User: What surface does this nanobody cover on its target, a DUF3892 domain-containing protein from Paraburkholderia?

Model: Its CDR2 and CDR3 lie across strands bearing aromatic and aliphatic side chains, reaching the neighbouring loops and a helix. The structures and binding effects here, however plausible, are computed and not measured.

User: Here are the sequences, numbered sequentially without an antibody scheme.

Target: MEDRWADYLIYEARFDATQTRIIRLRLAIDNGIAVDESGEYLRQDVVSAIKSGSTFATVFQDPGTGDWTFGHQVFLAAVNGVEYVKIGESASEKDDLGDTPSF

Starting nanobody, the first template: QVQLQESGGGLVQAGGSLRLTCALSERISSLKALGWFRQPPGKEREFVASLLVALNETHYTDSVKGRFTISRDNAENTLYLQMNSLKTEDTAVYYCAASRTPTFGSPELYDYWGQGTQVTVSS

The predicted pose of the binder on its target:
């Protein structure tokens, strides 16, 4: 098996009503042996963790097999001076976690 | 290369309290997980409590929930275990541990270990 995908894995997200800002995230830890669910966290907790050097990635769980697959690396990007949580090179003024399931 | 040193162990009557201290040689912010483990007499080392550094999430083994509290002081590079309502079953050598990988109670994932401090709870 390759190294871990990231320190923390986002497997579900709750956005605000306009779908522009993360409210809460469901995270798991990736310890190189297993994916262990951790709990629910606020946007600010994740932003602080990224700034402190922790790595994050999105992941998807196959509903049939239960297997986890890598989605995208997560990073902070500034658009017009405001920080957003992103998986891609979008210049949009919103957080973006792609197709990460809601909860 | 991270050195950990426990202190605060000793002899205490059942129902009493102790606070264990673990001094780290490195800033806590450079680590991903901190933990306390214990080895009761004649038994294998077992998980007590852990703290995910970046998310400040704590986890406890069931037998200590509500009685023990893991905490840290980043400015002093110190990890604590506050132990209240101690029972004779809590008698053990207590170890602090640290990891550069997020983990809860899996001792094999902790990279750095202290030498341990004896806690003895008398009836």
């Amino acid at each position: 098996m390759e190294d871990r995908w990231a320190d923390y894995l986002i497997y579900e997200a709750r956005f605000d009503a306009t779908q522009t800002r993360i409210i809460r995230l469901r995270l798991a830890i990736d310890n190189g042996i297993a994916v262990d669910e951790s709990g629910e966290y606020l946007r600010q907790d994740v932003v602080s963790a990224i700034k402190s050097g922790s790595t994050f990635a999105t992941v998807f769980q196959d509903p049939g097999t239960g297997d986890w697959t890598f989605g995208h690396q997560v990073f902070l990007a500034a658009v017009n001076g405001v920080e957003y949580v992103k998986i891609g090179e979008s210049a949009s003024e919103k957080d973006d976690l792609g197709d990460t399931p809601s909860f | 290369q991270v050195q950990l040193q426990e202190s605060g162990g000793g002899l205490v009557q059942a129902g009493g309290s102790l606070r264990l201290t673990c001094a780290l040689s490195e800033r806590i912010s450079s680590l991903k997980a901190l933990g306390w483990f214990r080895q009761p007499p004649g038994k294998e080392r077992e998980f007590v409590a852990s703290l995910l550094v970046a998310l400040n999430e704590t986890h406890y083994t069931d037998s200590v929930k509500g009685r023990f509290t893991i905490s840290r002081d980043n400015a002093e590079n110190t990890l604590y275990l506050q132990m209240n309502s101690l029972k004779t079953e809590d008698t053990a050598v207590y170890y602090c541990a640290a990891s550069r990988t997020p983990t809860f109670g899996s001792p094999e994932l902790y990279d750095y270990w202290g030498q341990g401090t004896q806690v003895t709870v008398s009836s």

In CDR3, Pro102 rests on target Asp7, Tyr8 and Ile29. Does P102L render the binder less effective at binding the target?

Model: Yes, it is predicted to be less effective. The mutant has no reliable placement on the target. Leucine keeps the hydrophobic character but lacks the ring that may hold the loop in shape.

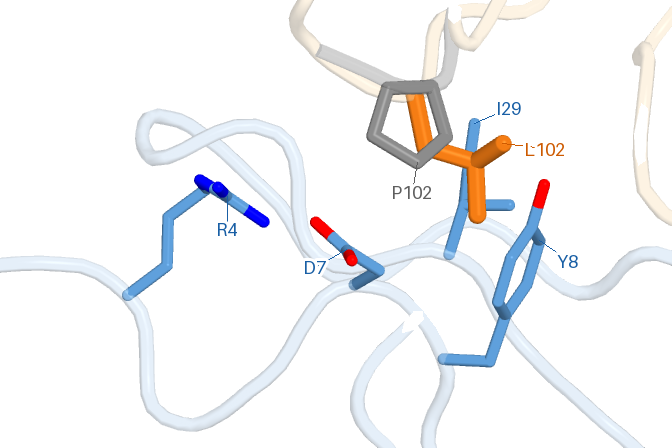
P102L overlaid on the template's pose near target Asp7, Tyr8 and Ile29, with the old side chain gray, the new one orange and target residues blue. Here and below, any dashes link polar atoms that lie close in one sampled model; the discussion ignores those that don't recur across predictions.

User: Would P102R, at the same spot, be a gain or a loss?

Model: A predicted loss, again without a clear binding mode. Arginine could in principle pair with target Asp7, but proline's compact shape seems to matter more.

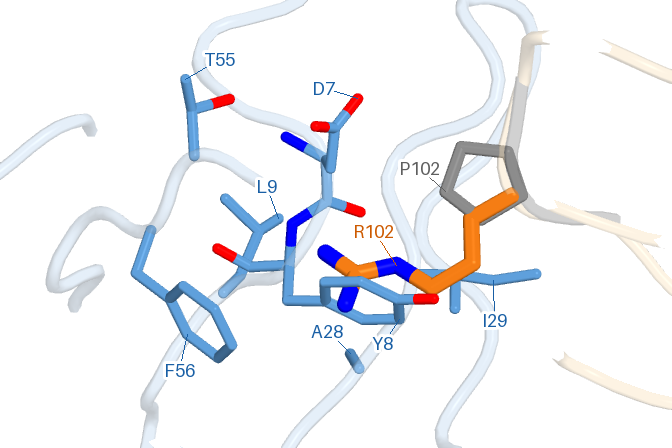
P102R overlaid on the template's pose near target Asp7, Tyr8 and Ile29.

User: In CDR2, Leu55 nestles against target Tyr8, Leu27 and Tyr41. Tell me what L55Y does to affinity.

Model: It lowers predicted affinity and leaves the placement uncertain. A rigid ring with a hydroxyl may not fit this hydrophobic patch.

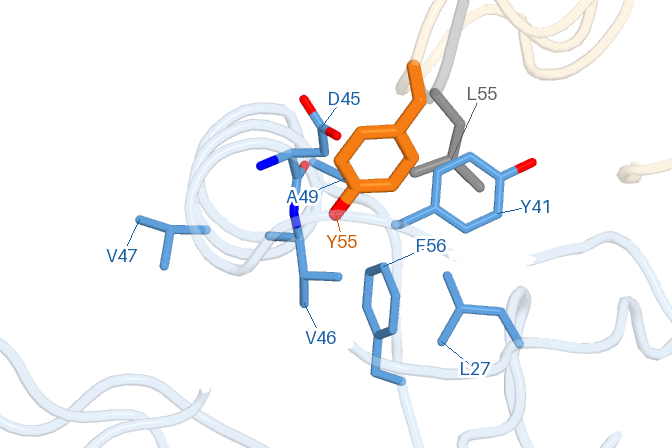
L55Y overlaid on the template's pose near target Leu27, Tyr41 and Asp45.

User: Binder Glu57 lies against target Tyr41. Does E57M make binding less effective?

Model: Yes, in the predictions, and no dependable complex emerges. Methionine can pack against a ring, but this position may need a good hydrogen-bonding group.

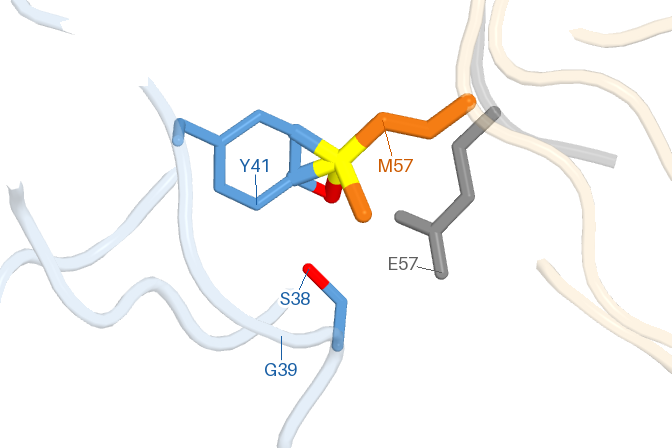
E57M near target Ser38, Gly39 and Tyr41.

User: Thr101 in CDR3 touches target Arg4 and Asn31. Would T101R be a gain or a loss?

Model: A predicted gain, so this mutant becomes the template. Arg101 lies along target Asn31 and hydrogen-bonds to its backbone, while binder Glu57 picks up packing against target Ser38. Arginine's reach probably lets it anchor that target loop.

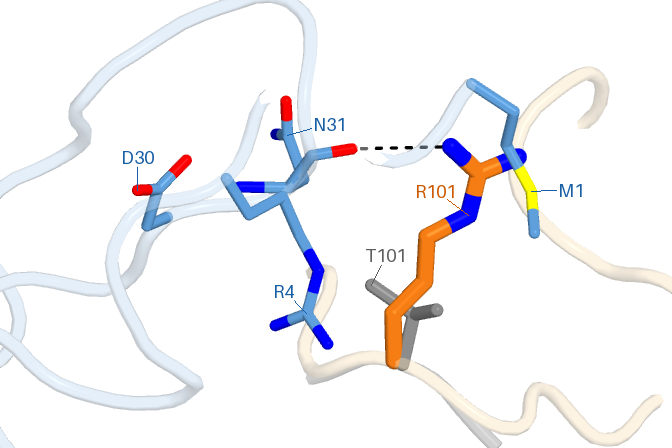
T101R near target Arg4, Asp30 and Asn31.

User: Leu52 in CDR2 only grazes target Tyr8, Ile29 and Ser38. Tell me what L52P does to affinity.

Model: It lowers predicted affinity sharply, with no settled binding mode. Such light contacts hardly explain that; leucine may be supporting the shape of CDR2.

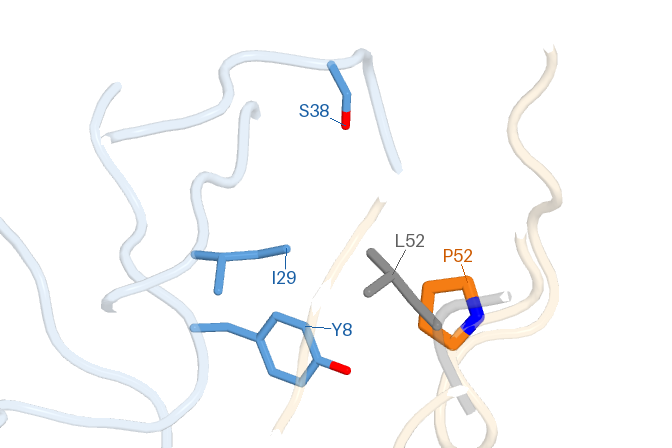
L52P near target Tyr8, Ile29 and Ser38.

User: Binder Leu55 still sits on its hydrophobic patch, and Phe104 covers target Ile29, Asp36 and Ser38. Do L55I and F104N together make the binder less effective?

Model: Yes, far less, as modelled, and its position is unresolved. Isoleucine branches closer to the backbone and asparagine has less reach, so either could spoil the fit.

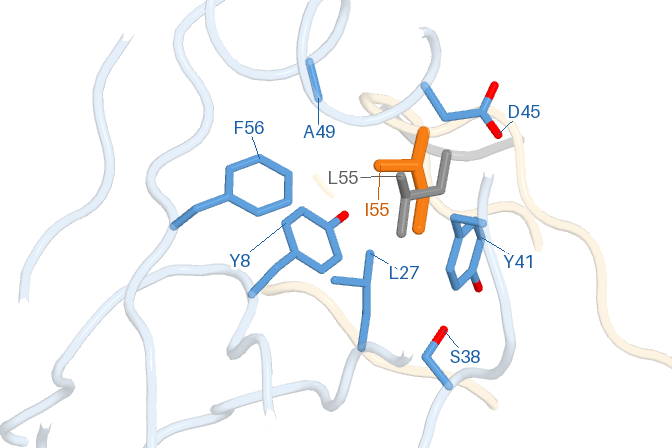
L55I near target Tyr8, Leu27 and Tyr41.

User: Would P102Y, replacing the proline on target Asp7, Tyr8 and Ile29, be a gain or a loss?

Model: A large predicted loss, with no convincing placement. An aromatic ring apparently cannot stand in for proline's small, constrained one.

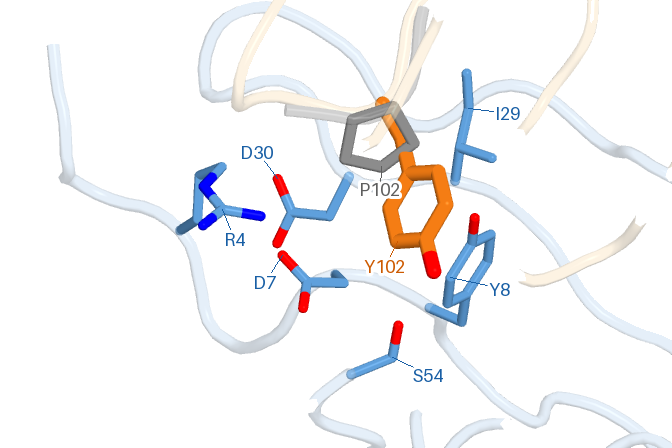
P102Y overlaid on the template's pose near target Asp7, Tyr8 and Ile29.

User: Tell me what L55K does to affinity, given that leucine's contacts with target Tyr8, Leu27 and Tyr41.

Model: It greatly lowers expected affinity, and the complex is poorly defined. Burying a charge among those side chains would probably be costly.

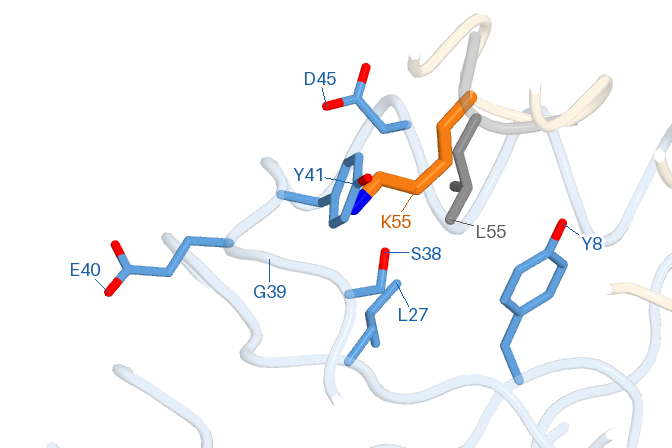
L55K overlaid on the template's pose near target Tyr8, Leu27 and Tyr41.

User: In this template, Glu57 hydrogen-bonds to target Ser38 and Tyr41, and Pro102 keeps its usual contacts. Does E57M with P102V make binding less effective?

Model: Yes, much less by prediction, with no trustworthy placement. The mutant gives up both the carboxylate and the proline ring, so valine's own effect cannot be separated.

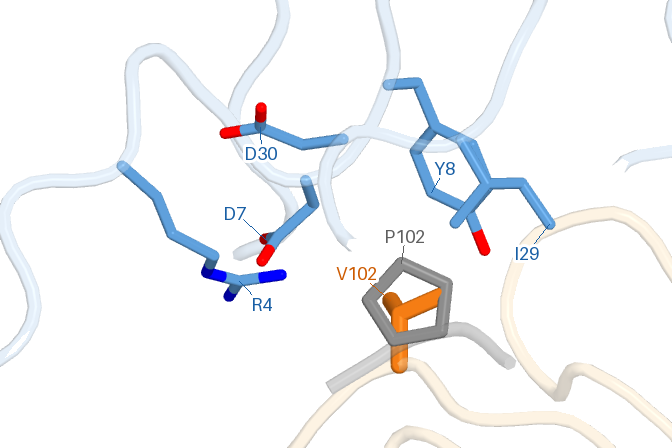
P102V near target Asp7, Tyr8 and Ile29.

User: Would E57Y with R101V be a gain or a loss? They replace the binder's links to target Ser38 and Tyr41, and to Asn31.

Model: Neither one: predicted binding is about the same, and the template stays. Tyr57 packs against target Val35 and Tyr41 and hydrogen-bonds to the Val35 backbone, while Val101 touches target Arg4. Binder Phe104 loses its packing on target Ser38, and binder Leu109 leaves target Asn31 and Ile33. The new and lost contacts may cancel.

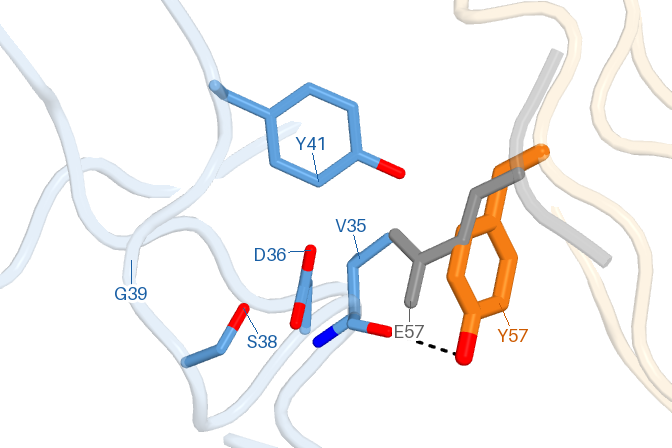
E57Y near target Val35, Ser38 and Tyr41.

User: Ala54 in CDR2 just brushes target Tyr8, Ala49 and Ser54. Tell me what A54N does to affinity.

Model: It lowers predicted affinity in this template. Without a reliable structure, the contacts offer no explanation.

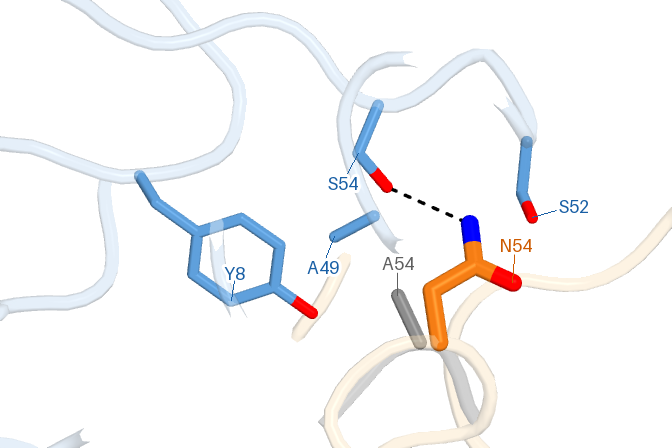
A54N near target Ala49, Ser52 and Ser54.

User: With Arg101 present, does L55Y, on target Tyr8, Leu27 and Tyr41, render the binder less effective?

Model: Yes, far less in the predictions, and again no clear placement emerges. Tyrosine fares poorly in both backgrounds, suggesting a local mismatch.

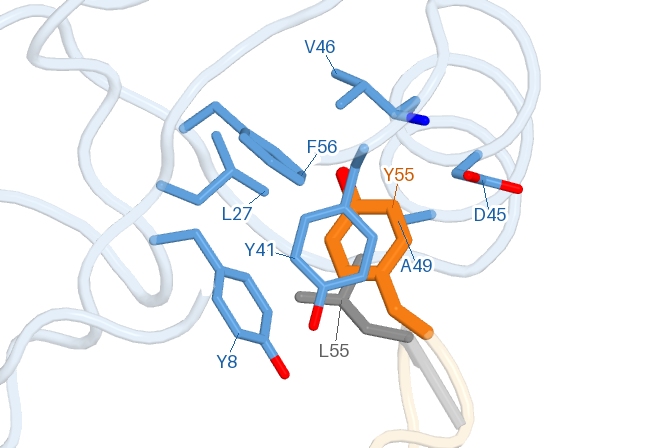
L55Y overlaid on the template's pose near target Tyr8, Leu27 and Tyr41.

User: Binder Arg101 holds target Asn31, and Phe104 covers target Ile29, Asp36 and Ser38. Would R101W with F104Y be a gain or a loss?

Model: A heavy predicted loss, with the binding mode undetermined. Tryptophan's bulk or tyrosine's added hydroxyl could be responsible.

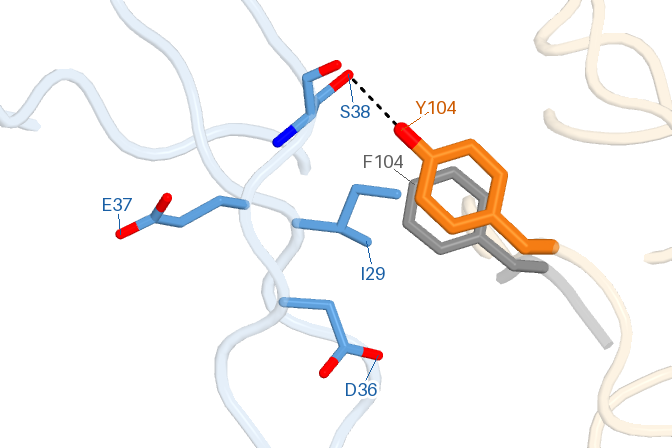
F104Y near target Ile29, Asp36 and Ser38.

User: Tell me what L52Y does to affinity, where leucine skims target Tyr8, Ile29 and Ser38.

Model: It lowers computed affinity steeply, leaving no dependable complex. Since proline also fares badly, this position may need leucine's particular size and shape.

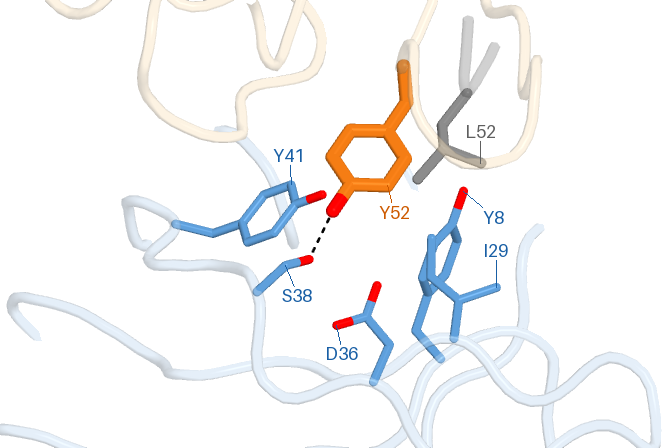
L52Y near target Tyr8, Ile29 and Ser38.

User: In CDR3, Thr103 lightly touches target Ile29, and Leu109 rests on target Asn31 and Ile33. Do T103F and L109F together make binding less effective?

Model: Yes, predicted binding falls a long way and the placement is uncertain. Either ring might crowd the target's loop.

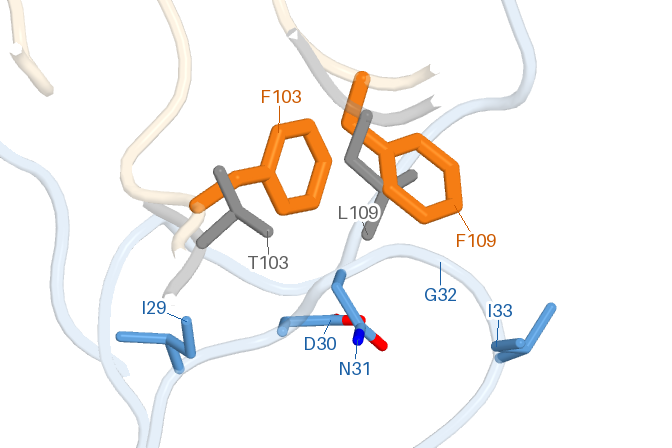
T103F and L109F near target Ile29, Asn31 and Ile33.

User: Would F104S, removing the ring from target Ile29, Asp36 and Ser38, be a gain or a loss?

Model: A large predicted loss, with no settled structure. Serine is probably too short to cover that surface.

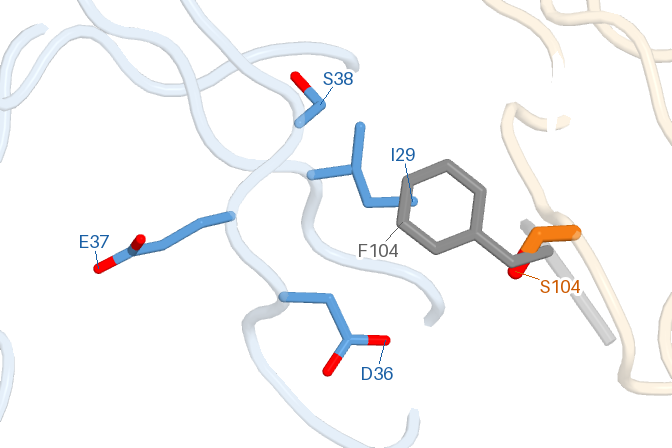
F104S near target Ile29, Asp36 and Ser38.

User: Binder Ala54 is barely in contact near target Ala49, and Phe104 is on target Ile29, Asp36 and Ser38. Tell me what A54N with F104R does to affinity.

Model: The pair raises predicted affinity and joins Arg101 in the template. Asn54 packs against target Ala49, Ser52 and Ser54, hydrogen-bonding to the last. Arg104 lies on target Ile29 and Ser38 and bonds to the Ser38 backbone. Binder Leu52 settles onto target Ile29, while binder Glu57 and Arg101 lose their packing on target Ser38 and Asn31, respectively.

Arginine plausibly keeps phenylalanine's reach while adding a polar tip. A54N alone is a predicted loss, so the gain appears to need F104R, but without an F104R-only mutant, asparagine's share is unknown.

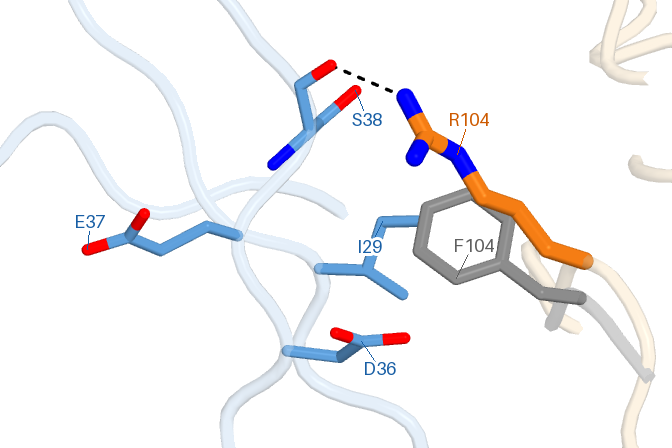
F104R near target Ile29, Asp36, Glu37 and Ser38.

User: Ser106 in CDR3 has no lasting contact with the target. Does S106R render the binder less effective?

Model: No, it is predicted to be more effective, and the substitution is kept. Arg106 forms a salt bridge with target Asp36 and packs against target Glu37. Binder Arg104 gains packing and a backbone hydrogen bond with that Glu37, and binder Leu55 gains contact with target Asp45. A long, positive side chain likely reaches an acidic loop that serine cannot.

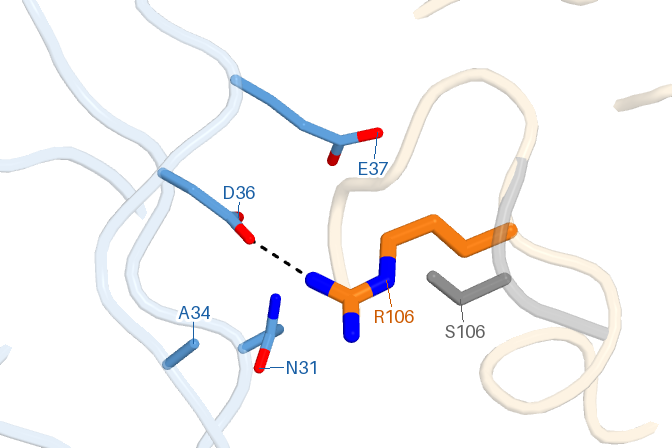
S106R near target Asp36 and Glu37.

User: Which design is best overall?

Model: The one carrying A54N, T101R, F104R and S106R. Its predicted binding is far better than the starting nanobody's, with moderate confidence in the modelled interface.

Final sequence: QVQLQESGGGLVQAGGSLRLTCALSERISSLKALGWFRQPPGKEREFVASLLVNLNETHYTDSVKGRFTISRDNAENTLYLQMNSLKTEDTAVYYCAASRRPTRGRPELYDYWGQGTQVTVSS

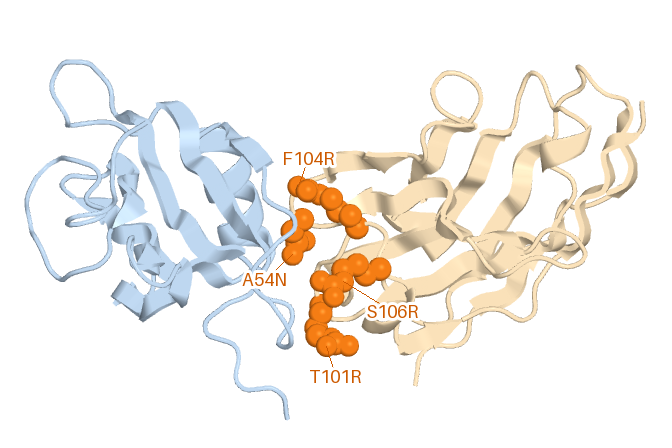
The whole final complex, with the target pale blue, the binder pale orange and side chains that differ from the start as orange spheres.

User: What does this target want from a binder?

Model: The predictions favor a closely fitted hydrophobic centre: binder Leu55 against target Tyr8 and Tyr41, Pro102 against target Tyr8 and Ile29, and Leu52 beside that Ile29. Binder Leu109 covers target Asn31 and Ile33.

Around that centre, they favor polar side chains, especially long, positive ones facing the target's acidic loop. Binder Arg104 bonds to the backbone of target Glu37 and Ser38, Arg106 pairs with target Asp36, and Arg101 holds the target's Asn31 backbone. Binder Lys32, never varied, forms a salt bridge with target Asp7. Binder position 57 seems to want a hydrogen-bonding group near target Tyr41, and Asn54 is favored only alongside Arg104.

The predictions argue against replacing the binder's Leu52, Leu55 or Pro102, particularly with aromatic rings or, at 55 and 102, a positive charge. They also disfavor methionine at 57, a short side chain at 104, and phenylalanines at 103 and 109 together.